Scientist: This site on a family 18 glycosyl hydrolase from unclassified Candidatus Frackibacter offers strand backbone that needs hydrogen-bond partners, amid greasy side chains that need covering. How does an 87-residue minibinder satisfy both?

Target: MGYDYHWCGGSPGPIAPIYWLEDVIKYSLLEIPKEKLILGLPTYGYDWELESNNFAQALSYSEIMKLLSKYDVDYYWDEEAATSYFKYQSVEEEHIVWFENLKSIKKKLDLIRKYELGGVVFWRLGLEDERIWTEIEKGL

Starting binder: MLRLEFEDPDGDEFVVFLRGSAASLLESNSEEPNRLVVLMAAPGDDDNFLPFVLEIRKDPDDDRYTATFRRRNRPEKFSARAEFLPS

Folding the sequences together gives this model.
């Protein structure tokens, strides 16, 4: 599945920024009825090494929370992308992590309501901030 | 709202949540499967061309849902368990 705007082999950045998702929705609605259009959202994050050319490592939400605790750092919110991120310094080098959480998913689900889309797909189970399921159960 | 949980051949699971309007399309008596288009972040393909097509069909005989997730040259078939969530 190729829903990474900033994929593991590319430059660091938000994985599915909301402005990109909205542009793709608008373009797709020119050809596809809204009830048949399903928004795909990632549940994971990527951890990029800022000095090496290695591929980013995919991380679950629980692994990301452990990183925040291990390095005693807080994460930030990118308002434009509606995506969370933070930096930390390992023994070897500085890292940046971009990830999805309850706040980012809630904002991106608003696109489904705004454009009256048919639904949402999450890939994959087991990587997510589990609080999103309670939010989904409130209805789309 | 309809929840469909699919497992790919590698054992990874993904979940689809359909609003009532989309779920109603699947309940039609049409012989043709309803096609739902999944929008995905494209890693720089052909001007961000996106149509990974998820074709979902409800079997009339046994209340099962099946889906085909089609990429250009490797269509994959999945079976799903379904759950209607209270509104």
């Amino acid at each position: 599945m190729g829903y990474d705007y900033h994929w593991c082999g590319g430059s660091p950045g938000p994985i599915a920024p909301i402005y990109w998702l909205e542009d793709v929705i608008k373009y797709s609605l020119l050809e596809i009825p809204k009830e048949k259009l399903i928004l795909g959202l990632p549940t994971y994050g990527y951890d990029w090494e800022l000095e090496s050319n290695n591929f980013a490592q995919a991380l679950s939400y629980s692994e990301i929370m452990k990183l925040l605790s291990k390095y005693d750092v807080d994460y930030y919110w990118d308002e434009e992308a509606a995506t969370s991120y933070f930096k930390y310094q390992s023994v070897e080098e500085e890292h940046i992590v971009w990830f999805e959480n309850l706040k980012s998913i809630k904002k991106k689900l608003d696109l489904i309501r705004k454009y009256e889309l048919g639904g949402v797909v999450f890939w994959r189970l087991g990587l997510e901030d589990e609080r999103i399921w309670t939010e989904i159960e409130k209805g789309l | 709202m309809l929840r469909l949980e699919f497992e790919d051949p590698d054992g990874d699971e993904f979940v689809v949540f359909l609003r009532g309007s989309a779920a109603s399309l699947l309940e039609s008596n049409s012989e043709e499967p309803n096609r739902l288009v999944v929008l995905m972040a494209a890693p720089g393909d052909d001007d961000n061309f996106l149509p990974f097509v998820l074709e979902i069909r409800k079997d009339p005989d046994d209340d099962r849902y099946t889906a085909t997730f089609r990429r250009r040259n490797r269509p994959e078939k999945f079976s799903a368990r379904a759950e209607f969530l209270p509104s």

Colleague: Its second strand pairs with the target around Val120 and Phe122, and its third around target Ile38. Every structure and outcome here is computed, with no experimental confirmation. Each round makes two replacements in the parent sequence, the best binder so far.

Scientist: Will Phe14 to Met with Val16 to Leu let the binder engage the target more strongly?

Colleague: No, about as strongly, by prediction. Both sit on the second strand. Met14 keeps target Trp123 and adds Val121, while Leu16 keeps target Val121 and adds Ile38. The extra reach brings no clear benefit, so the parent stays.

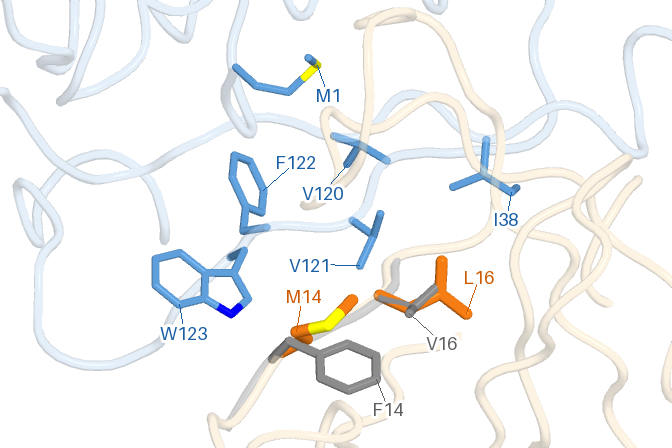
Phe14 to Met and Val16 to Leu near target Ile38, Val121 and Trp123, with old side chains gray, new ones orange and target residues blue. In every panel, a dashed line is a polar contact in that particular model; some don't hold up in repeat predictions, and the text doesn't count them.

Scientist: Is Val15 to Phe with Arg19 to Glu expected to enhance or reduce affinity?

Colleague: Expected to reduce it greatly. Val15, on the second strand, nestles against target Phe122, Leu125 and Trp133; Phe loses the Phe122 packing, perhaps through bulk. In the following loop, Glu19 loses arginine's hydrogen bond to the target Leu117 backbone. Either could be responsible.

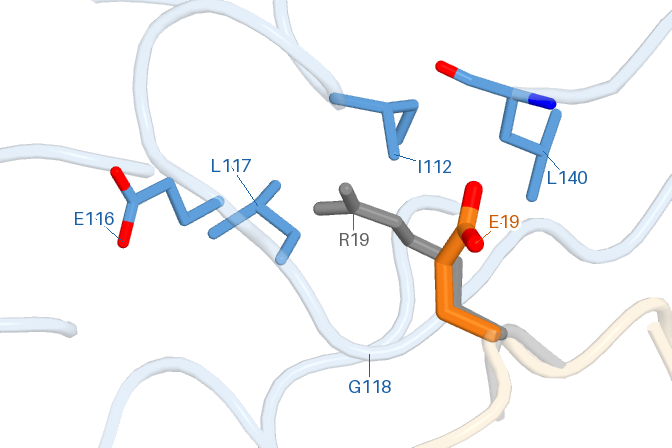
Arg19 to Glu near target Leu117, Gly118 and Leu140.

Scientist: Should Val15 to Ile with Leu18 to Ser be considered a downgrade?

Colleague: Yes, a predicted downgrade. Ile15 keeps all of valine's contacts. Leu18, on the same strand, only grazes the target, and Ser gives up its brush with target Ile38. Leucine may support the binder's fold, but that is inference.

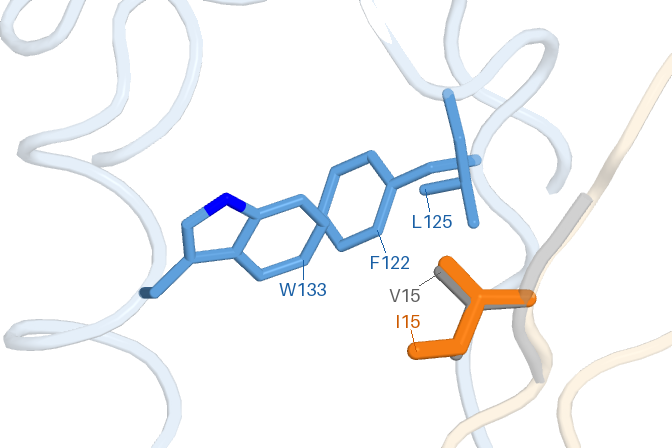
Val15 to Ile beside target Phe122, Leu125 and Trp133.

Scientist: After Ala42 to Asn and Pro43 to His, how well does it bind?

Colleague: Probably about as well, in the model. In this loop, Asn42 is as marginal as alanine, and His43 trades proline's packing on target Gly2 and Trp7 for a hydrogen bond to the target Pro14 backbone. Neither is kept.

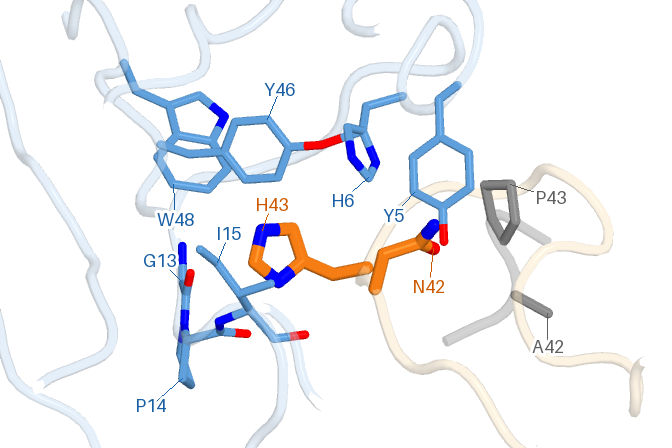
Ala42 to Asn and Pro43 to His near target Tyr5, His6, Pro14 and Ile15, with the old binder laid onto the new pose.

Scientist: Will Arg3 to Glu with Arg71 to Thr strengthen engagement?

Colleague: No, predicted strength is about the same. Arg3, on the first strand, merely brushes target Leu125, and Glu has no lasting contact. Position 71, on the fifth strand, has none either way, so these charges seem peripheral.

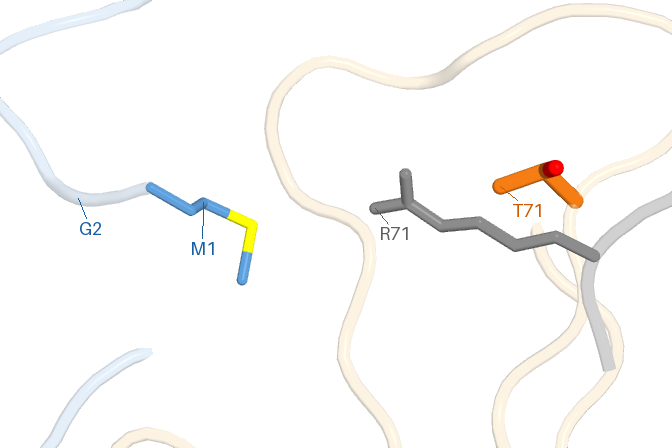
Arg71 to Thr with target Met1 and Gly2.

Scientist: Is Arg19 to Gln with Val37 to Ala enhancing or reducing?

Colleague: Expected to be neither. Gln19 loses the hydrogen bond to target Leu140 but keeps those to Leu117 and Gly118. On the third strand, Ala37 loses packing on target Leu37 yet preserves the backbone pairing, which may matter more. The parent is unchanged.

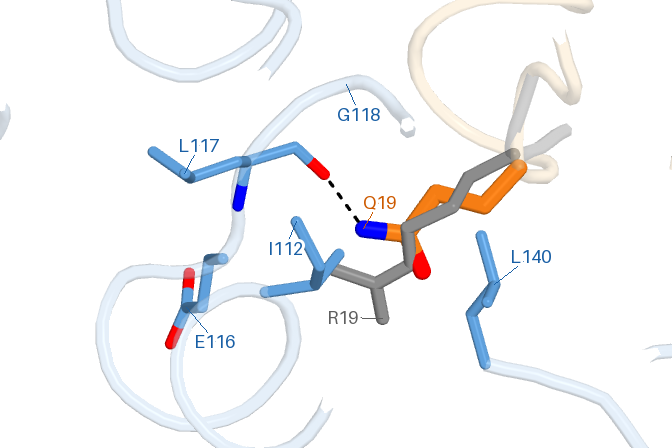
Arg19 to Gln near target Leu117, Gly118 and Leu140.

Scientist: Is Leu39 to Tyr with Ala41 to Ile a downgrade?

Colleague: No, a predicted upgrade, and it becomes the parent sequence. The pose shifts, with the third strand sliding by two residues. Tyr39 takes over Val37's role, packing on target Ile32 and pairing with Lys36 and Ile38. Ile41 leaves target Asp4 and Trp20 for Leu39's former place, against target Val24, Ile25, Leu37 and Leu39. A branched hydrophobe plausibly suits that greasy patch, though the replacements cannot be credited separately.

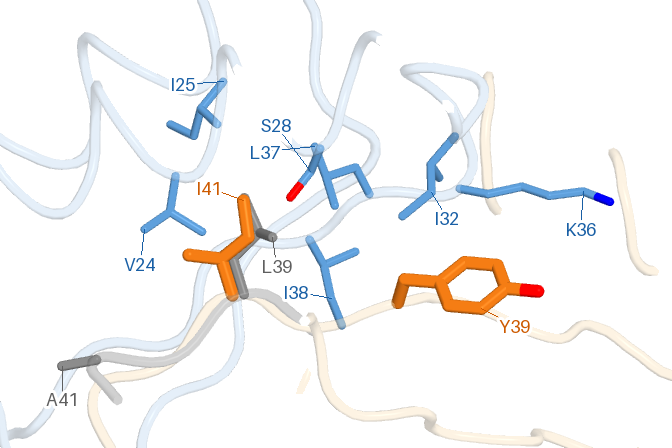
Leu39 to Tyr and Ala41 to Ile near target Val24, Ile25, Ile32 and Leu37, with the old binder laid onto the new pose.

Scientist: How well does it bind after Arg3 to Ala and Arg19 to Tyr?

Colleague: Probably less well, the model says. Ala3 loses only a glancing contact. Tyr19 keeps the pairing with target Gly118 but loses hydrogen bonds to the backbone of target Ile112, Leu117 and Leu140. A rigid ring may fit poorly there.

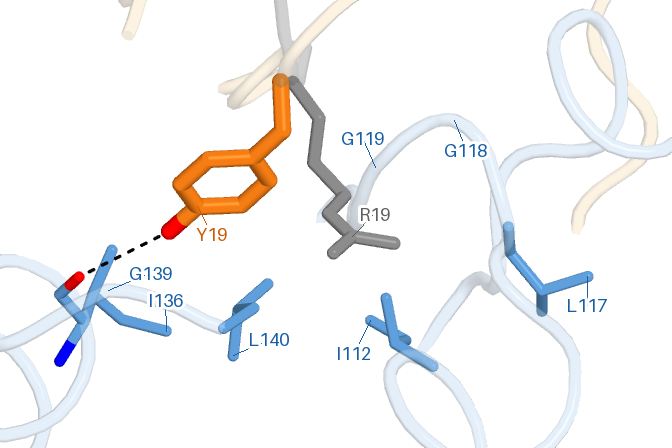
Arg19 to Tyr near target Ile112, Leu117, Gly118 and Leu140.

Scientist: Will Phe14 to Met with Met40 to Val give stronger engagement?

Colleague: No, about the same is predicted. Met14 again adds target Val121 to Trp123. On the third strand, Val40 covers target Ile38 and Val121 as methionine does. Both positions seem to accept different hydrophobic shapes.

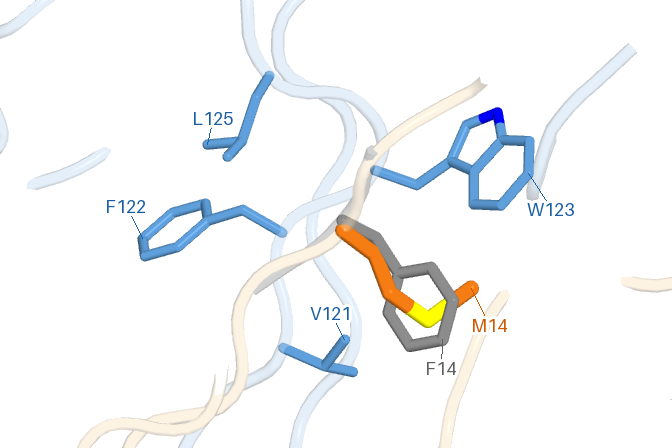
Phe14 to Met beside target Val121 and Trp123.

Scientist: Should Val15 to Met with Leu18 to His enhance or reduce affinity?

Colleague: It is expected to reduce it. Met15, like Phe, loses packing on target Phe122. His18 gains hydrogen bonds to the backbone of target Glu35 and Gly118, but neighbouring Arg19 loses its bonds to target Ile112 and Leu117. New polar contacts need not bring a net gain.

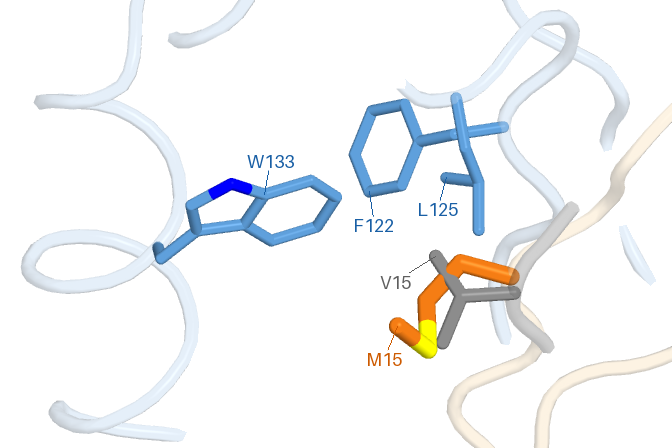
Val15 to Met beside target Phe122, Leu125 and Trp133.

Scientist: Does Val15 to Ile with Phe49 to Tyr count as a downgrade?

Colleague: No, essentially a lateral move in the prediction. Ile15 again preserves valine's contacts, while Tyr49, in a loop, keeps target Val24 but loses Tyr27. This points to Ser18 as the earlier liability, although the parent differs now.

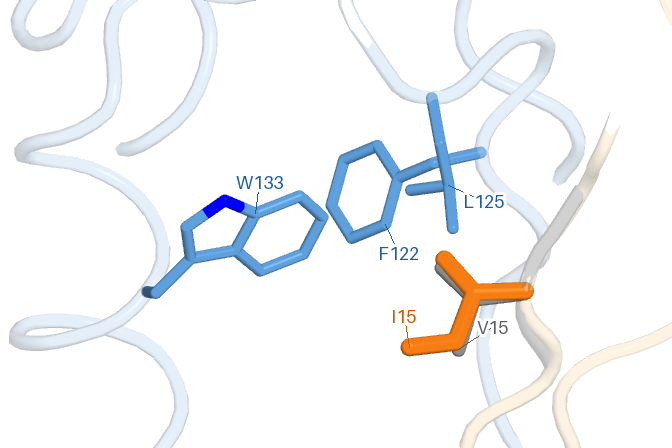
Val15 to Ile against target Phe122, Leu125 and Trp133.

Scientist: And binding after Met40 to Val and Pro51 to Ile?

Colleague: Probably much as before, as modelled. Val40 still covers target Ile38 and Val121, and loop position 51 only skims target Ile32 with either side chain.

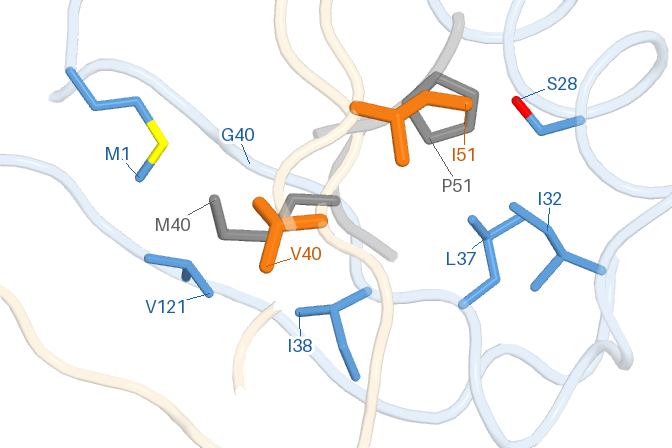
Met40 to Val and Pro51 to Ile near target Ile32, Ile38 and Val121.

Scientist: Will Arg19 to Val with Pro51 to Met tighten the binder's hold?

Colleague: No, the predicted hold is similar. Met51 now rests on target Ile32. Val19 retains the pairing with target Gly118 and packing on Leu140, but loses arginine's other hydrogen bonds. Unless Met51 compensates, those are dispensable, so their loss alone would not explain the Glu and Tyr results.

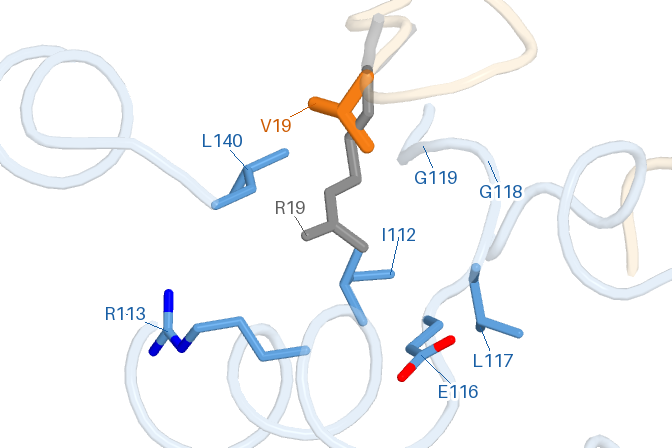
Arg19 to Val near target Leu117, Gly118 and Leu140.

Scientist: Is Asp12 to Ser with Phe49 to Leu enhancing or reducing?

Colleague: Expected to be neither. On the second strand, Ser12 swaps a salt bridge with target Arg124 for a hydrogen bond and leaves Trp123. Leu49 loses contact with target Val24 and Tyr27. Neither the charge nor the ring appears essential, and the parent stays.

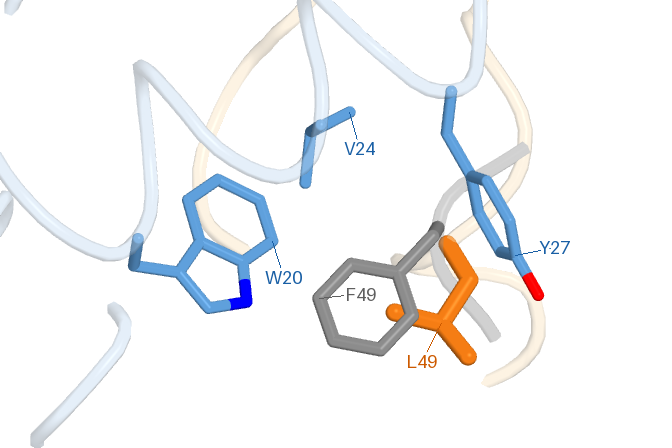
Phe49 to Leu near target Trp20, Val24 and Tyr27.

Scientist: Would Ala22 to Gln with Tyr39 to Glu be a downgrade?

Colleague: Yes, a downgrade is predicted. Gln22, in the binder's helix, adds a hydrogen bond to the target Glu35 backbone. Glu39 keeps tyrosine's contacts but puts a charge against hydrophobic target Ile32, which may be costly. Leu25 also loses target Lys36, so the cause is uncertain.

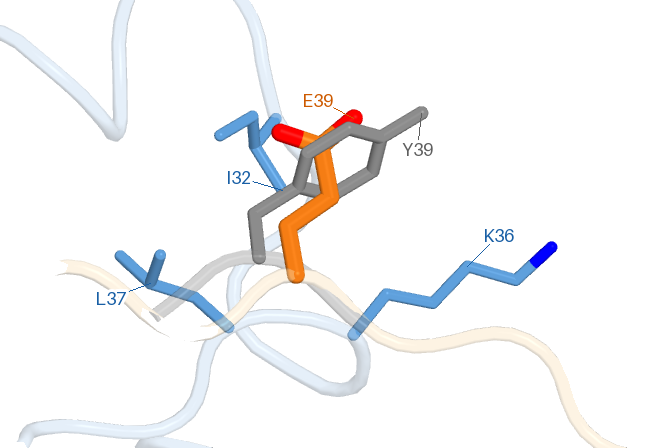
Tyr39 to Glu beside target Ile32, Lys36 and Leu37.

Scientist: How does binding fare after Val16 to Phe and Leu18 to Tyr?

Colleague: It is probably weaker, according to the model. Phe16 adds target Ile38 to Val121, and Tyr18 settles on target Gly118, but Ala22 and Leu25 lose their packing on target Gly118 and Lys36. The rings may crowd the neighbouring helix.

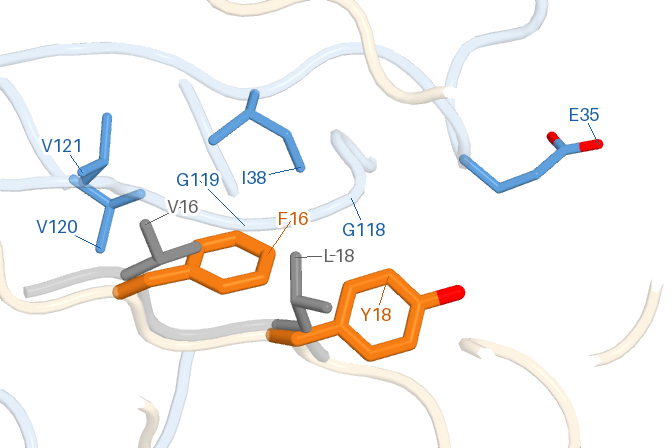
Val16 to Phe and Leu18 to Tyr near target Ile38, Gly118 and Val121.

Scientist: Will Val38 to Phe with Asp62 to Thr let it engage more strongly?

Colleague: Yes, more strongly, by prediction, and both enter the parent sequence. Loop position 62 makes no lasting contact either way. Phe38, on the third strand, meets target Lys36 and Ile38 as valine does, while Leu54 newly reaches target Ile38 and Phe69 reaches target Val121. The ring may reorganize nearby packing, though its effect is not isolated. Ala22 and Leu25 lose their contacts here too, so that loss need not be harmful.

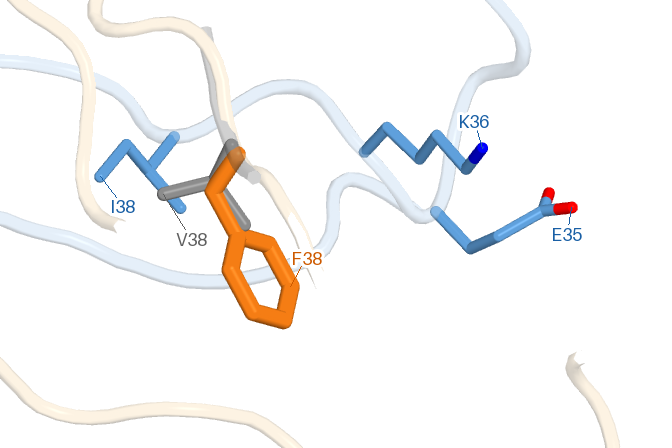
Val38 to Phe beside target Glu35, Lys36 and Ile38.

Scientist: Which design is best overall?

Colleague: The one carrying Phe38, Tyr39, Ile41 and Thr62. It is predicted to bind far better than the start, with a confidently modelled interface.

Final binder: MLRLEFEDPDGDEFVVFLRGSAASLLESNSEEPNRLVFYMIAPGDDDNFLPFVLEIRKDPDTDRYTATFRRRNRPEKFSARAEFLPS

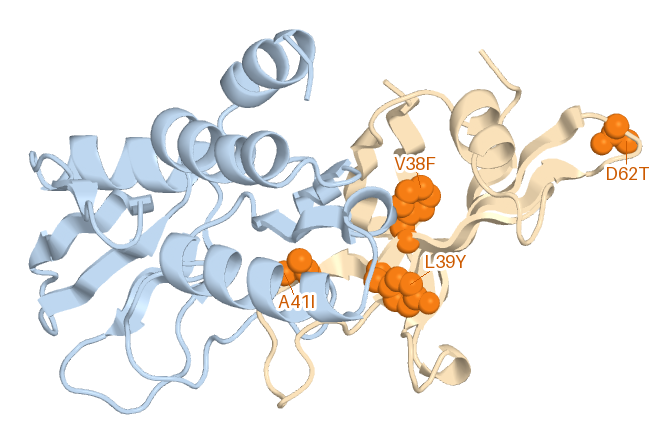
The whole final complex, with the target pale blue, the binder pale orange and side chains that differ from the start as orange spheres.

Scientist: So what does this target want from a binder?

Colleague: The predictions favor two paired strands with hydrophobic side chains. Binder positions 13, 15, 17 and 19 pair with target Leu125, Phe122, Val120 and Gly118, while 39 and 41 pair along target Lys36 to Gly40. They favor Val or Ile at 15, Ile at 41 against the target's Val24 and Ile25 patch, and aromatics at 38 and 39. Phe17, never varied, covers target Phe122, Trp133 and Ile136. Positions 14 and 40 accept other hydrophobes, and 19 accepts Arg, Gln or Val.

They disfavor Phe or Met at 15, Phe at 16, Ser, His or Tyr in place of Leu18, Glu or Tyr at 19, Gln at 22 and Glu at 39, although each of those warnings rests on paired replacements.